Q: How does a binder grip a helical surface where greasy side chains lie among acidic ones, covering the first without stranding the charges of the second? The site belongs to a type II toxin-antitoxin system RelE/ParE family toxin from Pseudomonadota, and the binder is a nanobody.

The target, possibly one domain of the protein: MTTAKVIFGPEVDAAMVRLIDFVSVDEIPDVVHFLEQVQTRLVKALATFPQSGAPFQGDVRMFAVSGYTFLYEYHAPTNEVHILSMIAPGQDWR

The starting nanobody: DVQLVESGGGLVQPGGSLRLSCAASESIDRFLSMAWYRQGPGEQRELVAVIILLDRTRYADSVKGRFTISRDNAKNMVYLLMSNLRPEDTAVYYCNRSSRGPWGQGTQVTVSS

Co-folded model of the target and the binder:
């Protein structure tokens, strides 16, 4: 079975940087380690089951990991999952 | 799983400069952060500098303005440029992705008259 390629968009990178910007320098490695685990779980799930996320709007789906919600699209012709945004727990993302 | 090898340490006078290098065994493009730590004799390992996504950098207060972390993803290298070195900067320096091991052998920096 061919797994999908998971691609993180620039808004996800920006969201992660914003989270880290408010963390004390001594705590950054532990926060980064947690976010890497979240990212790994997301990739494992969506690479194997790219359509498992709940429908959100149009072709966009949503998938939750560890309280973070990821918005993504699946591009079947290329077998690619494009992660569009990341929403932290308790964040208003409407 | 990533092997990280530190180099570039040595003996330097106070006020001197050194550039440390960290060579990674695989691509570092998707690492959310790379960091430098140091451990002086009888001390706990402490964070010195971190570079995260979008090349944002953060530093321990004791080294702000003197040290610069950078990376070259094409060469799988992370650097620490140390300027205006002081005796209290004497330590073994390590690079890592997080505060968790495994740790390499590190590179010794000694600042002495």
């Amino acid at each position: 079975m061919t797994t999908a390629k998971v691609i993180f968009g620039p808004e996800v990178d920006a969201a992660m940087v914003r989270l880290i910007d408010f963390v004390s320098v001594d705590e950054i490695p532990d926060v980064v380690h947690f976010l890497e685990q979240v990212q790994t779980r997301l990739v494992k799930a969506l690479a194997t089951f790219p359509q498992s996320g709940a429908p959100f709007q149009g072709d966009v789906r949503m998938f939750a990991v560890s309280g973070y919600t990821f918005l993504y699209e699946y591009h079947a012709p290329t077998n690619e999952v494009h992660i569009l945004s990341m929403i932290a727990p308790g964040q208003d993302w409407r | 799983d990533v092997q990280l090898v530190e180099s570039g340490g040595g003996l330097v006078q106070p006020g001197g400069s050194l550039r440390l290098s960290c060579a990674a065994s695989e691509s570092i493009d998707r690492f959310l952060s790379m960091a430098w730590y140091r451990q002086g004799p009888g001390e706990q390992r402490e964070l010195v500098a971190v570079i995260i996504l979008l090349d944002r950098t953060r530093y321990a207060d004791s080294v702000k303005g003197r040290f610069t972390i950078s990376r070259d993803n094409a060469k799988n290298m992370v650097y620490l440029l140390m300027s205006n070195l002081r005796p209290e900067d004497t330590a073994v320096y390590y690079c890592n992705r997080s505060s968790r091991g495994p740790w390499g052998q590190g590179t010794q920096v000694t600042v002495s008259s």

A: The structures and binding changes described here all come from computer prediction, with nothing measured at the bench. Numbering runs sequentially along each chain, not by an antibody scheme.

At the start, the binder's CDR1 loop sets Leu32 against target Met16, Val32, Leu35 and Glu36. CDR2 lies along the target from Asp13 to Ile28, while CDR3 meets target Asp30, His33 and Glu36. From here on, every swap is in the binder, and the toxin's residues are marked as target.

Q: What does Leu32→Phe do?

A: Computed binding hardly moves, so leucine stays. The ring only grazes target Glu36 and gives up leucine's other contacts. Gains elsewhere, including a salt bridge from Arg100 to target Asp30, may compensate.

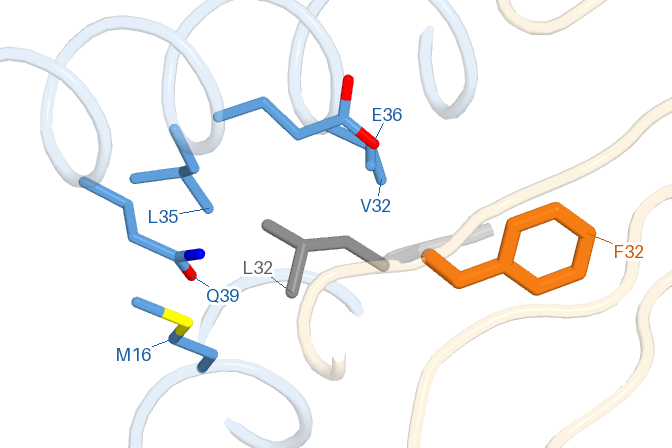
Leu32→Phe, with the old side chain gray, the new one orange, and target Met16, Val32, Leu35, Glu36 and Gln39 blue. Only one of the repeated predictions is pictured each time, with dashes for its possible hydrogen bonds; the discussion ignores those that don't recur across predictions.

Q: And Leu32→Ile?

A: Computed binding goes up, making this the best design so far. Isoleucine keeps leucine's contacts, including the backbone hydrogen bond to target Glu36, and adds target Gln39. Arg30 also gains hydrogen bonds to that glutamine, though Ser99 loses one to target Asp30. Branching nearer the backbone may seat the loop better.

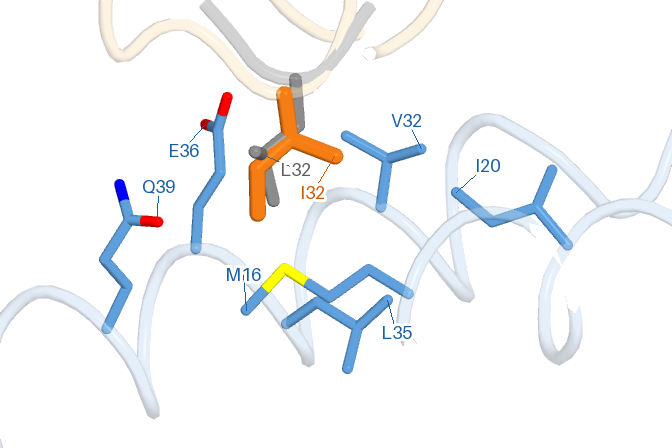
Leu32→Ile among target Met16, Val32, Leu35, Glu36 and Gln39.

Q: Building on Ile32, what about Phe31→Leu, Ile32→Pro and Arg56→Lys?

A: They are predicted to weaken binding greatly. Proline, which has no amide hydrogen, loses the backbone bond and the contacts with target Met16 and Leu35. Lys56 misses the salt bridge to target Asp21, while position 31 stays peripheral. No one swap can be singled out.

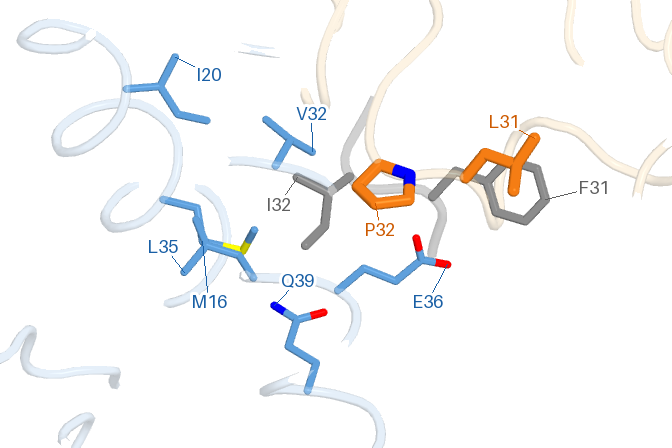
Ile32→Pro and Phe31→Leu near target Met16, Val32, Leu35 and Glu36.

Q: How do Arg30→Val, Ile52→Trp and Arg58→Met fare?

A: Computed binding drops steeply. Beforehand, Arg30 pairs with target Asp13, Ile52 touches target Val17 and Ile20, and Arg58 bonds to the target backbone. The new design cannot be placed reliably, so it offers no contacts to explain the drop.

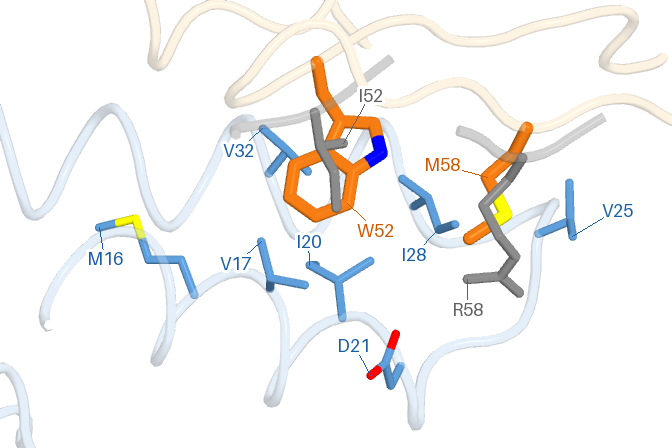
Arg58→Met and Ile52→Trp with target Val17, Ile20, Val25 and Ile28.

Q: What about Arg56→Leu alone, in CDR2?

A: It is expected to hurt. Leucine still rests on target Val17 but cannot form the salt bridge with target Asp21, and Leu54 slips off target Ala14. The charge pair probably adds something that nonpolar contact alone does not.

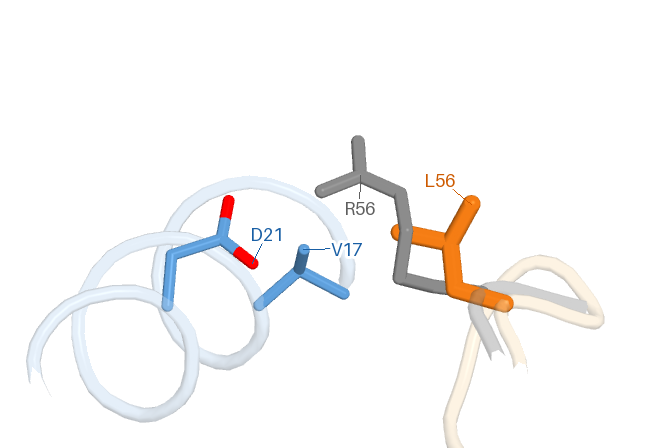
Arg56→Leu beside target Val17 and Asp21.

Q: And Arg30→Leu with Ser33→Thr and Leu54→Val?

A: The predicted effect is negative. Leu30 keeps only a backbone bond to target Gln39, Thr33 shifts from target Val32 to Leu35, and the shorter Val54 loses target Asp13, Ala14 and Val17. Ile32 also sheds contacts, suggesting that the disturbance spreads beyond the swapped residues.

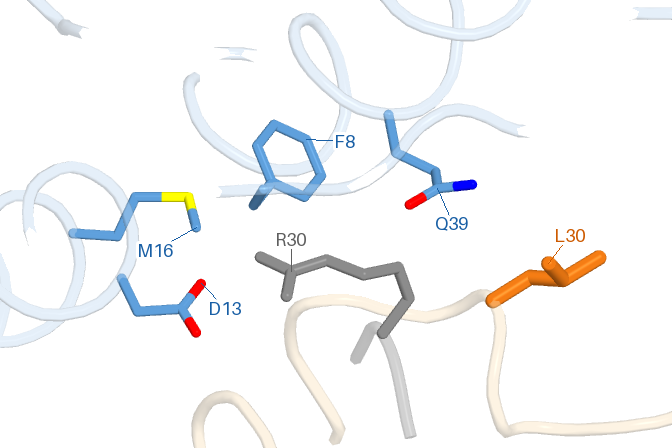
Arg30→Leu with target Phe8, Asp13, Met16 and Gln39.

Q: What happens with Ile52→Leu, Ser99→Ala and Gly101→Pro?

A: The combination is predicted to strengthen binding, and all three carry forward with Ile32 as the best design so far. Leu52 keeps target Ile20 but leaves target Val17. Ala99, Ser98 and framework Tyr37 now close around target Pro29, whose ring suits nonpolar neighbours. Pro101 makes no lasting contact, though it might stiffen CDR3. Each swap's share is unknown.

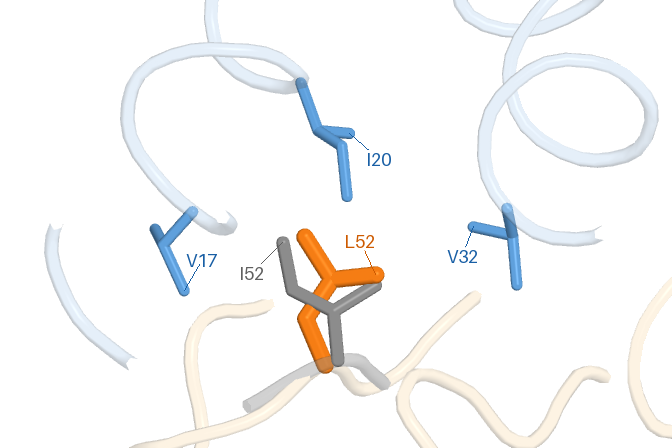
Ile52→Leu near target Val17, Ile20 and Val32.

Q: From there, what do Leu53→Phe, Leu54→His and Arg56→Thr do?

A: Computed binding goes down. Phe53 loses target Met16, His54 loses target Ala14 and only brushes target Asp13, and Thr56 lacks the salt bridge to target Asp21. CDR2 gives up both packing and a charge pair, and either could matter.

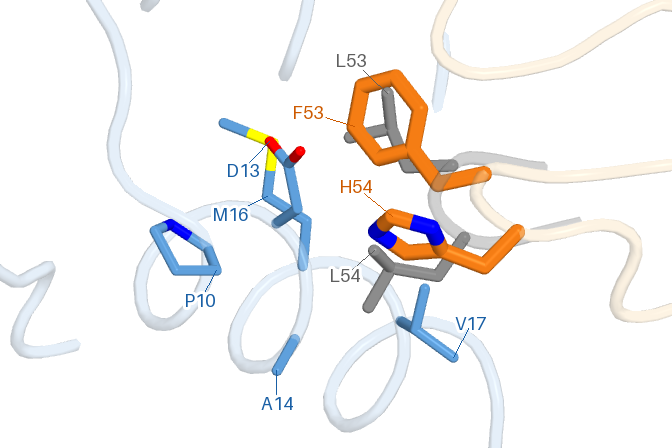
Leu53→Phe and Leu54→His beside target Asp13, Ala14 and Met16.

Q: Suppose CDR1 takes Arg30→Phe, Phe31→Arg and Ile32→Arg?

A: That is predicted to be very damaging. Arg31 takes over target Phe8, Asp13 and Gln39 as Phe30 disengages. Arg32, however, leaves target Met16, Val32 and Leu35 and bonds to target Thr40, and Arg97 loses its salt bridge to target Glu36. A charge is plausibly a poor match for that greasy patch.

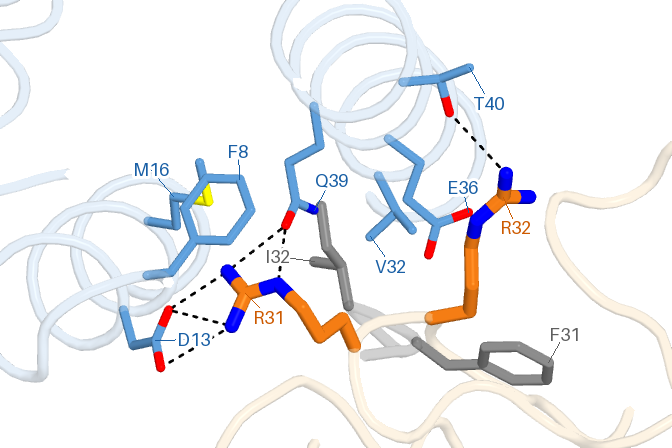
Ile32→Arg and Phe31→Arg with target Phe8, Asp13, Glu36, Gln39 and Thr40.

Q: And Ile32→Arg alongside Phe31→Tyr and Leu54→Lys?

A: Computed binding again falls sharply. This time Arg32 forms a salt bridge with target Asp13, but Arg30 loses its own, and position 32 no longer reaches target Val32 or Leu35. Tyr31 stays marginal, and Lys54 retains only target Ala14. The new charge pair seems merely to displace an old one.

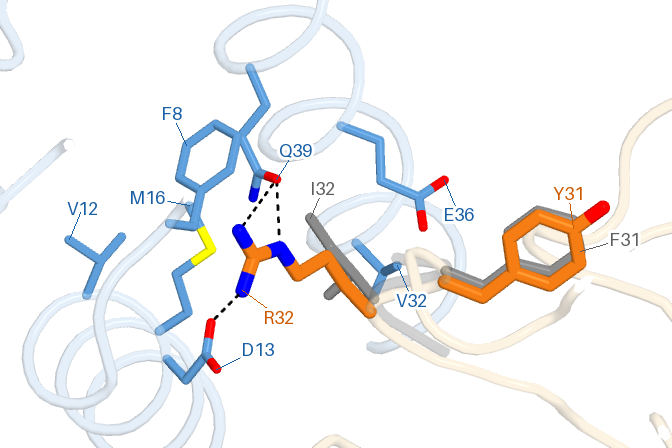
Ile32→Arg and Phe31→Tyr with target Asp13, Met16, Glu36 and Gln39.

Q: What does Arg30→Met do by itself?

A: It is predicted to be tolerated, with no gain, so arginine stays. Methionine keeps target Phe8 and the backbone bond to target Gln39. The salt bridge to target Asp13 disappears, which suggests it is dispensable.

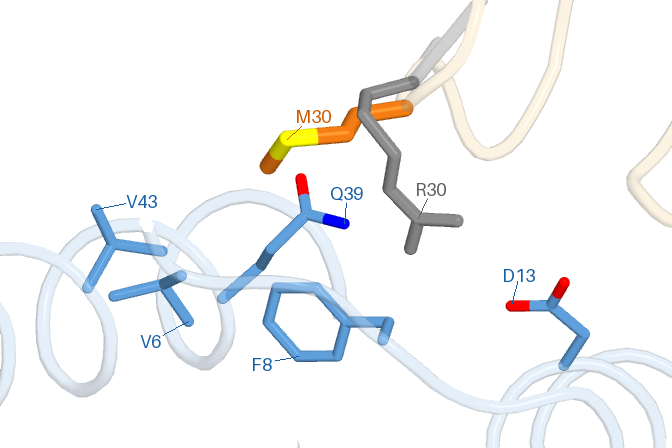
Arg30→Met near target Phe8, Asp13 and Gln39.

Q: And Ile32→Thr?

A: This single swap is expected to hurt badly. Threonine still touches target Val32 and Glu36 but loses target Met16, Leu35 and the backbone bond. It branches like isoleucine yet is smaller and polar, so hydrophobic bulk appears to matter. That would also fit phenylalanine matching leucine earlier.

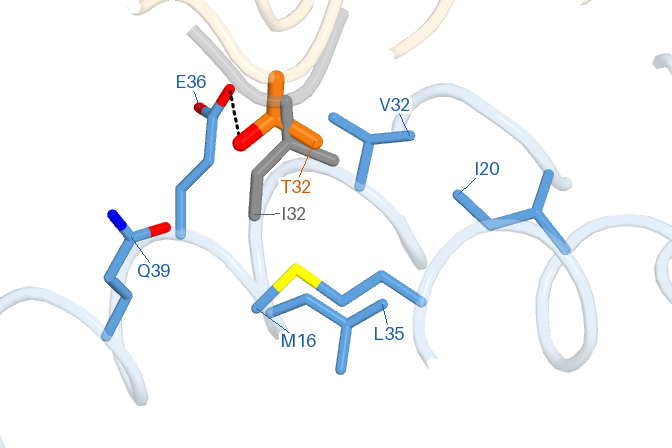
Ile32→Thr among target Met16, Val32, Leu35 and Glu36.

Q: What if Arg30→Gly removes that side chain altogether?

A: The predicted effect is about neutral, and the swap is not kept. Glycine holds none of target Phe8, Asp13 or Gln39, and Ile32 loses its backbone bond, while Ser98 gains a hydrogen bond to target Glu36. A well-connected residue can apparently contribute little overall.

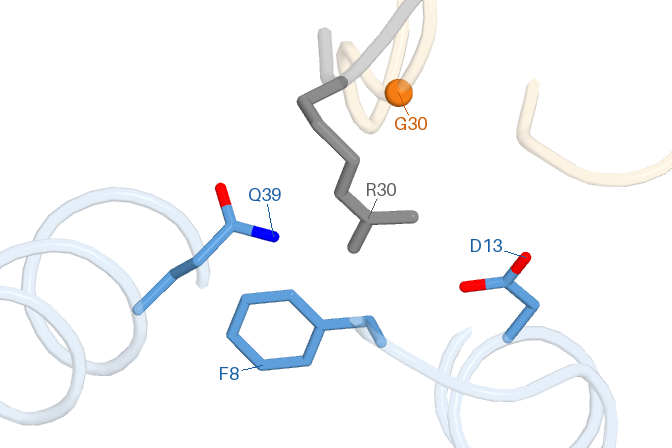
Arg30→Gly with target Phe8, Asp13 and Gln39.

Q: How about Tyr59→Lys in CDR2?

A: Computed binding stays level, and tyrosine remains. Either residue only skims target Val25, so the position probably lies too far out to matter much.

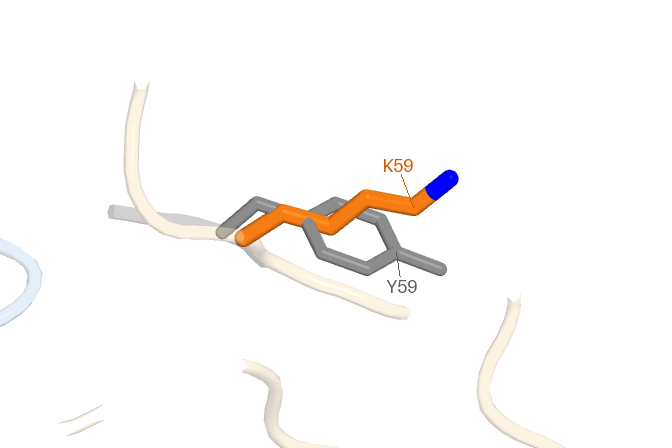
Tyr59→Lys, with no target residue near enough to show.

Q: And next door, Arg58→Val?

A: It is predicted to be tolerated, though it does not replace the best design so far. Valine keeps target Ile28 but loses target Val25 and the hydrogen bonds to the backbone of target Ile20, Asp21 and Val23. Those bonds may do little more than replace bonds to water.

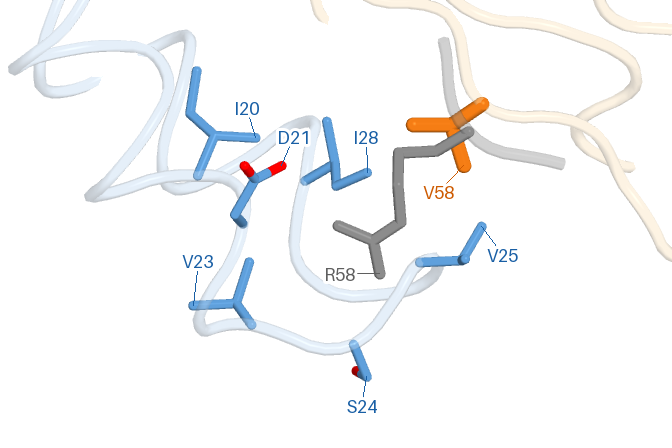
Arg58→Val near target Ile20, Asp21, Val23, Val25 and Ile28.

Q: What comes of Ile32→His, Ser33→Lys and Leu53→Asn?

A: The predicted effect is strongly negative. His32 has no stable contact, and Asn53 gains a hydrogen bond to target Asp13 but loses target Met16. Lys33 still meets target Val32. Stripping two hydrophobic partners from the target's methionine is a likely cause, though the swaps are not separated.

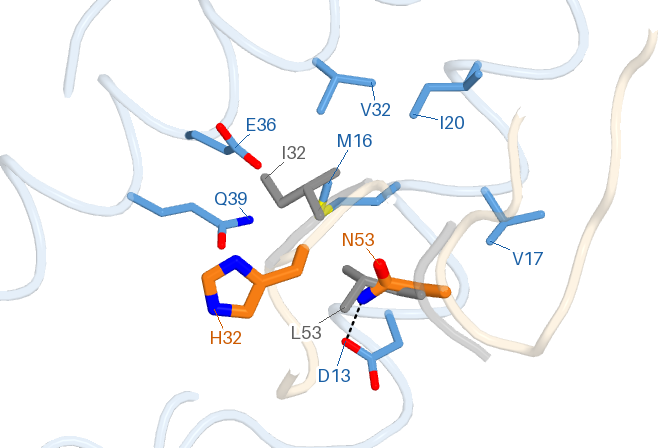
Ile32→His and Leu53→Asn with target Asp13, Met16, Val32 and Glu36.

Q: What about Arg30→Met, Ser33→Phe and Ser98→Tyr?

A: They are predicted to weaken binding severely. Met30 holds only target Phe8, yet Phe33 adds target Ile28 and Pro29, and Tyr98 bonds to target Glu36. Meanwhile Tyr37 loses target Pro29 and Val50 loses target Ile28. Since Met30 alone is tolerated, one or both rings may be crowding out existing packing.

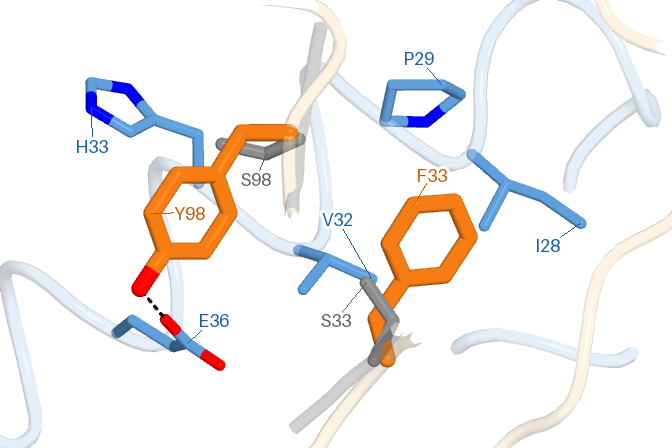
Ser98→Tyr and Ser33→Phe with target Ile28, Pro29, Val32, His33 and Glu36.

Q: And Leu54→Pro?

A: Computed binding goes far down. Proline loses target Asp13 and Ala14, and neighbouring Leu53 comes off target Met16. Its constrained backbone probably reshapes CDR2.

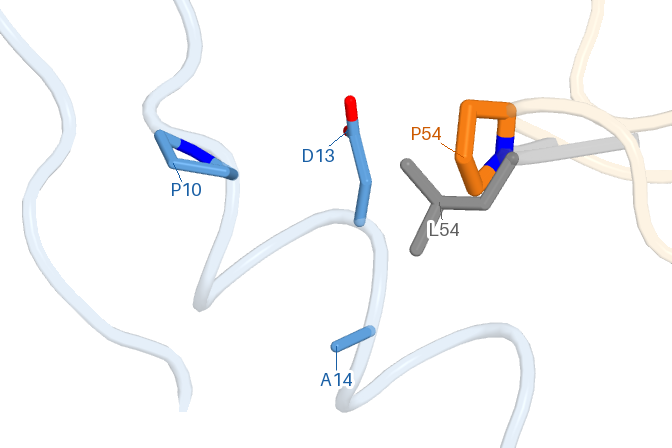
Leu54→Pro beside target Pro10, Asp13 and Ala14.

Q: What do Arg30→Gln, Leu53→Arg and Arg58→Ala do?

A: Together they are expected to hurt. Arg53 picks up the salt bridge to target Asp13 that position 30 loses and bonds to target Gln39, but abandons target Met16. Ala58 scarcely reaches target Val25 and Ile28. Positions 30 and 58 tolerate other single swaps, so suspicion falls on Arg53, without proof.

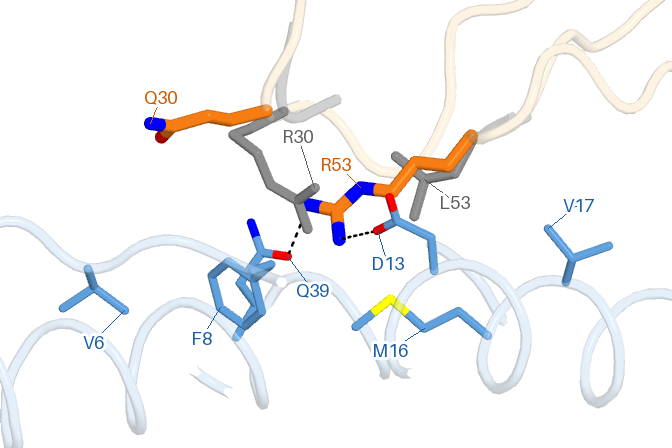
Leu53→Arg and Arg30→Gln with target Phe8, Asp13, Met16 and Gln39.

Q: Which design comes out best overall?

A: The one carrying Leu32→Ile, Ile52→Leu, Ser99→Ala and Gly101→Pro. Its computed binding is far above the starting nanobody's, and its interface is predicted with confidence.

Its sequence: DVQLVESGGGLVQPGGSLRLSCAASESIDRFISMAWYRQGPGEQRELVAVILLLDRTRYADSVKGRFTISRDNAKNMVYLLMSNLRPEDTAVYYCNRSARPPWGQGTQVTVSS

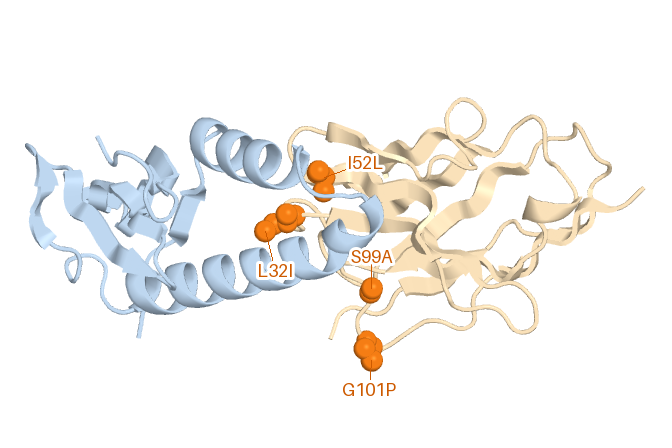
The whole final complex, with the target pale blue, the binder pale orange and the side chains changed from the start as orange spheres.

Q: So what does this target want from a binder?

A: The predictions favor a sizeable hydrophobic side chain at binder position 32, against target Met16, Val32 and Leu35, with isoleucine the best of those tried. In CDR2 they favor leucines at 53 and 54, along target Asp13, Ala14 and Met16, and arginine at 56 to pair with target Asp21. Leu52, Ala99 and Pro101 are favored as a set, with more packing around target Pro29. Arg97 pairs with target Glu36 but is never swapped, so its worth is unknown. Positions 30, 58 and 59 look forgiving, even where salt bridges or hydrogen bonds are lost.

The predictions argue most directly against threonine at 32, proline at 54 and leucine at 56. Less certainly, because those swaps come in groups, they disfavor proline at 32, other polar or charged residues at 32 and 53, and large rings in place of the serines at 33 and 98.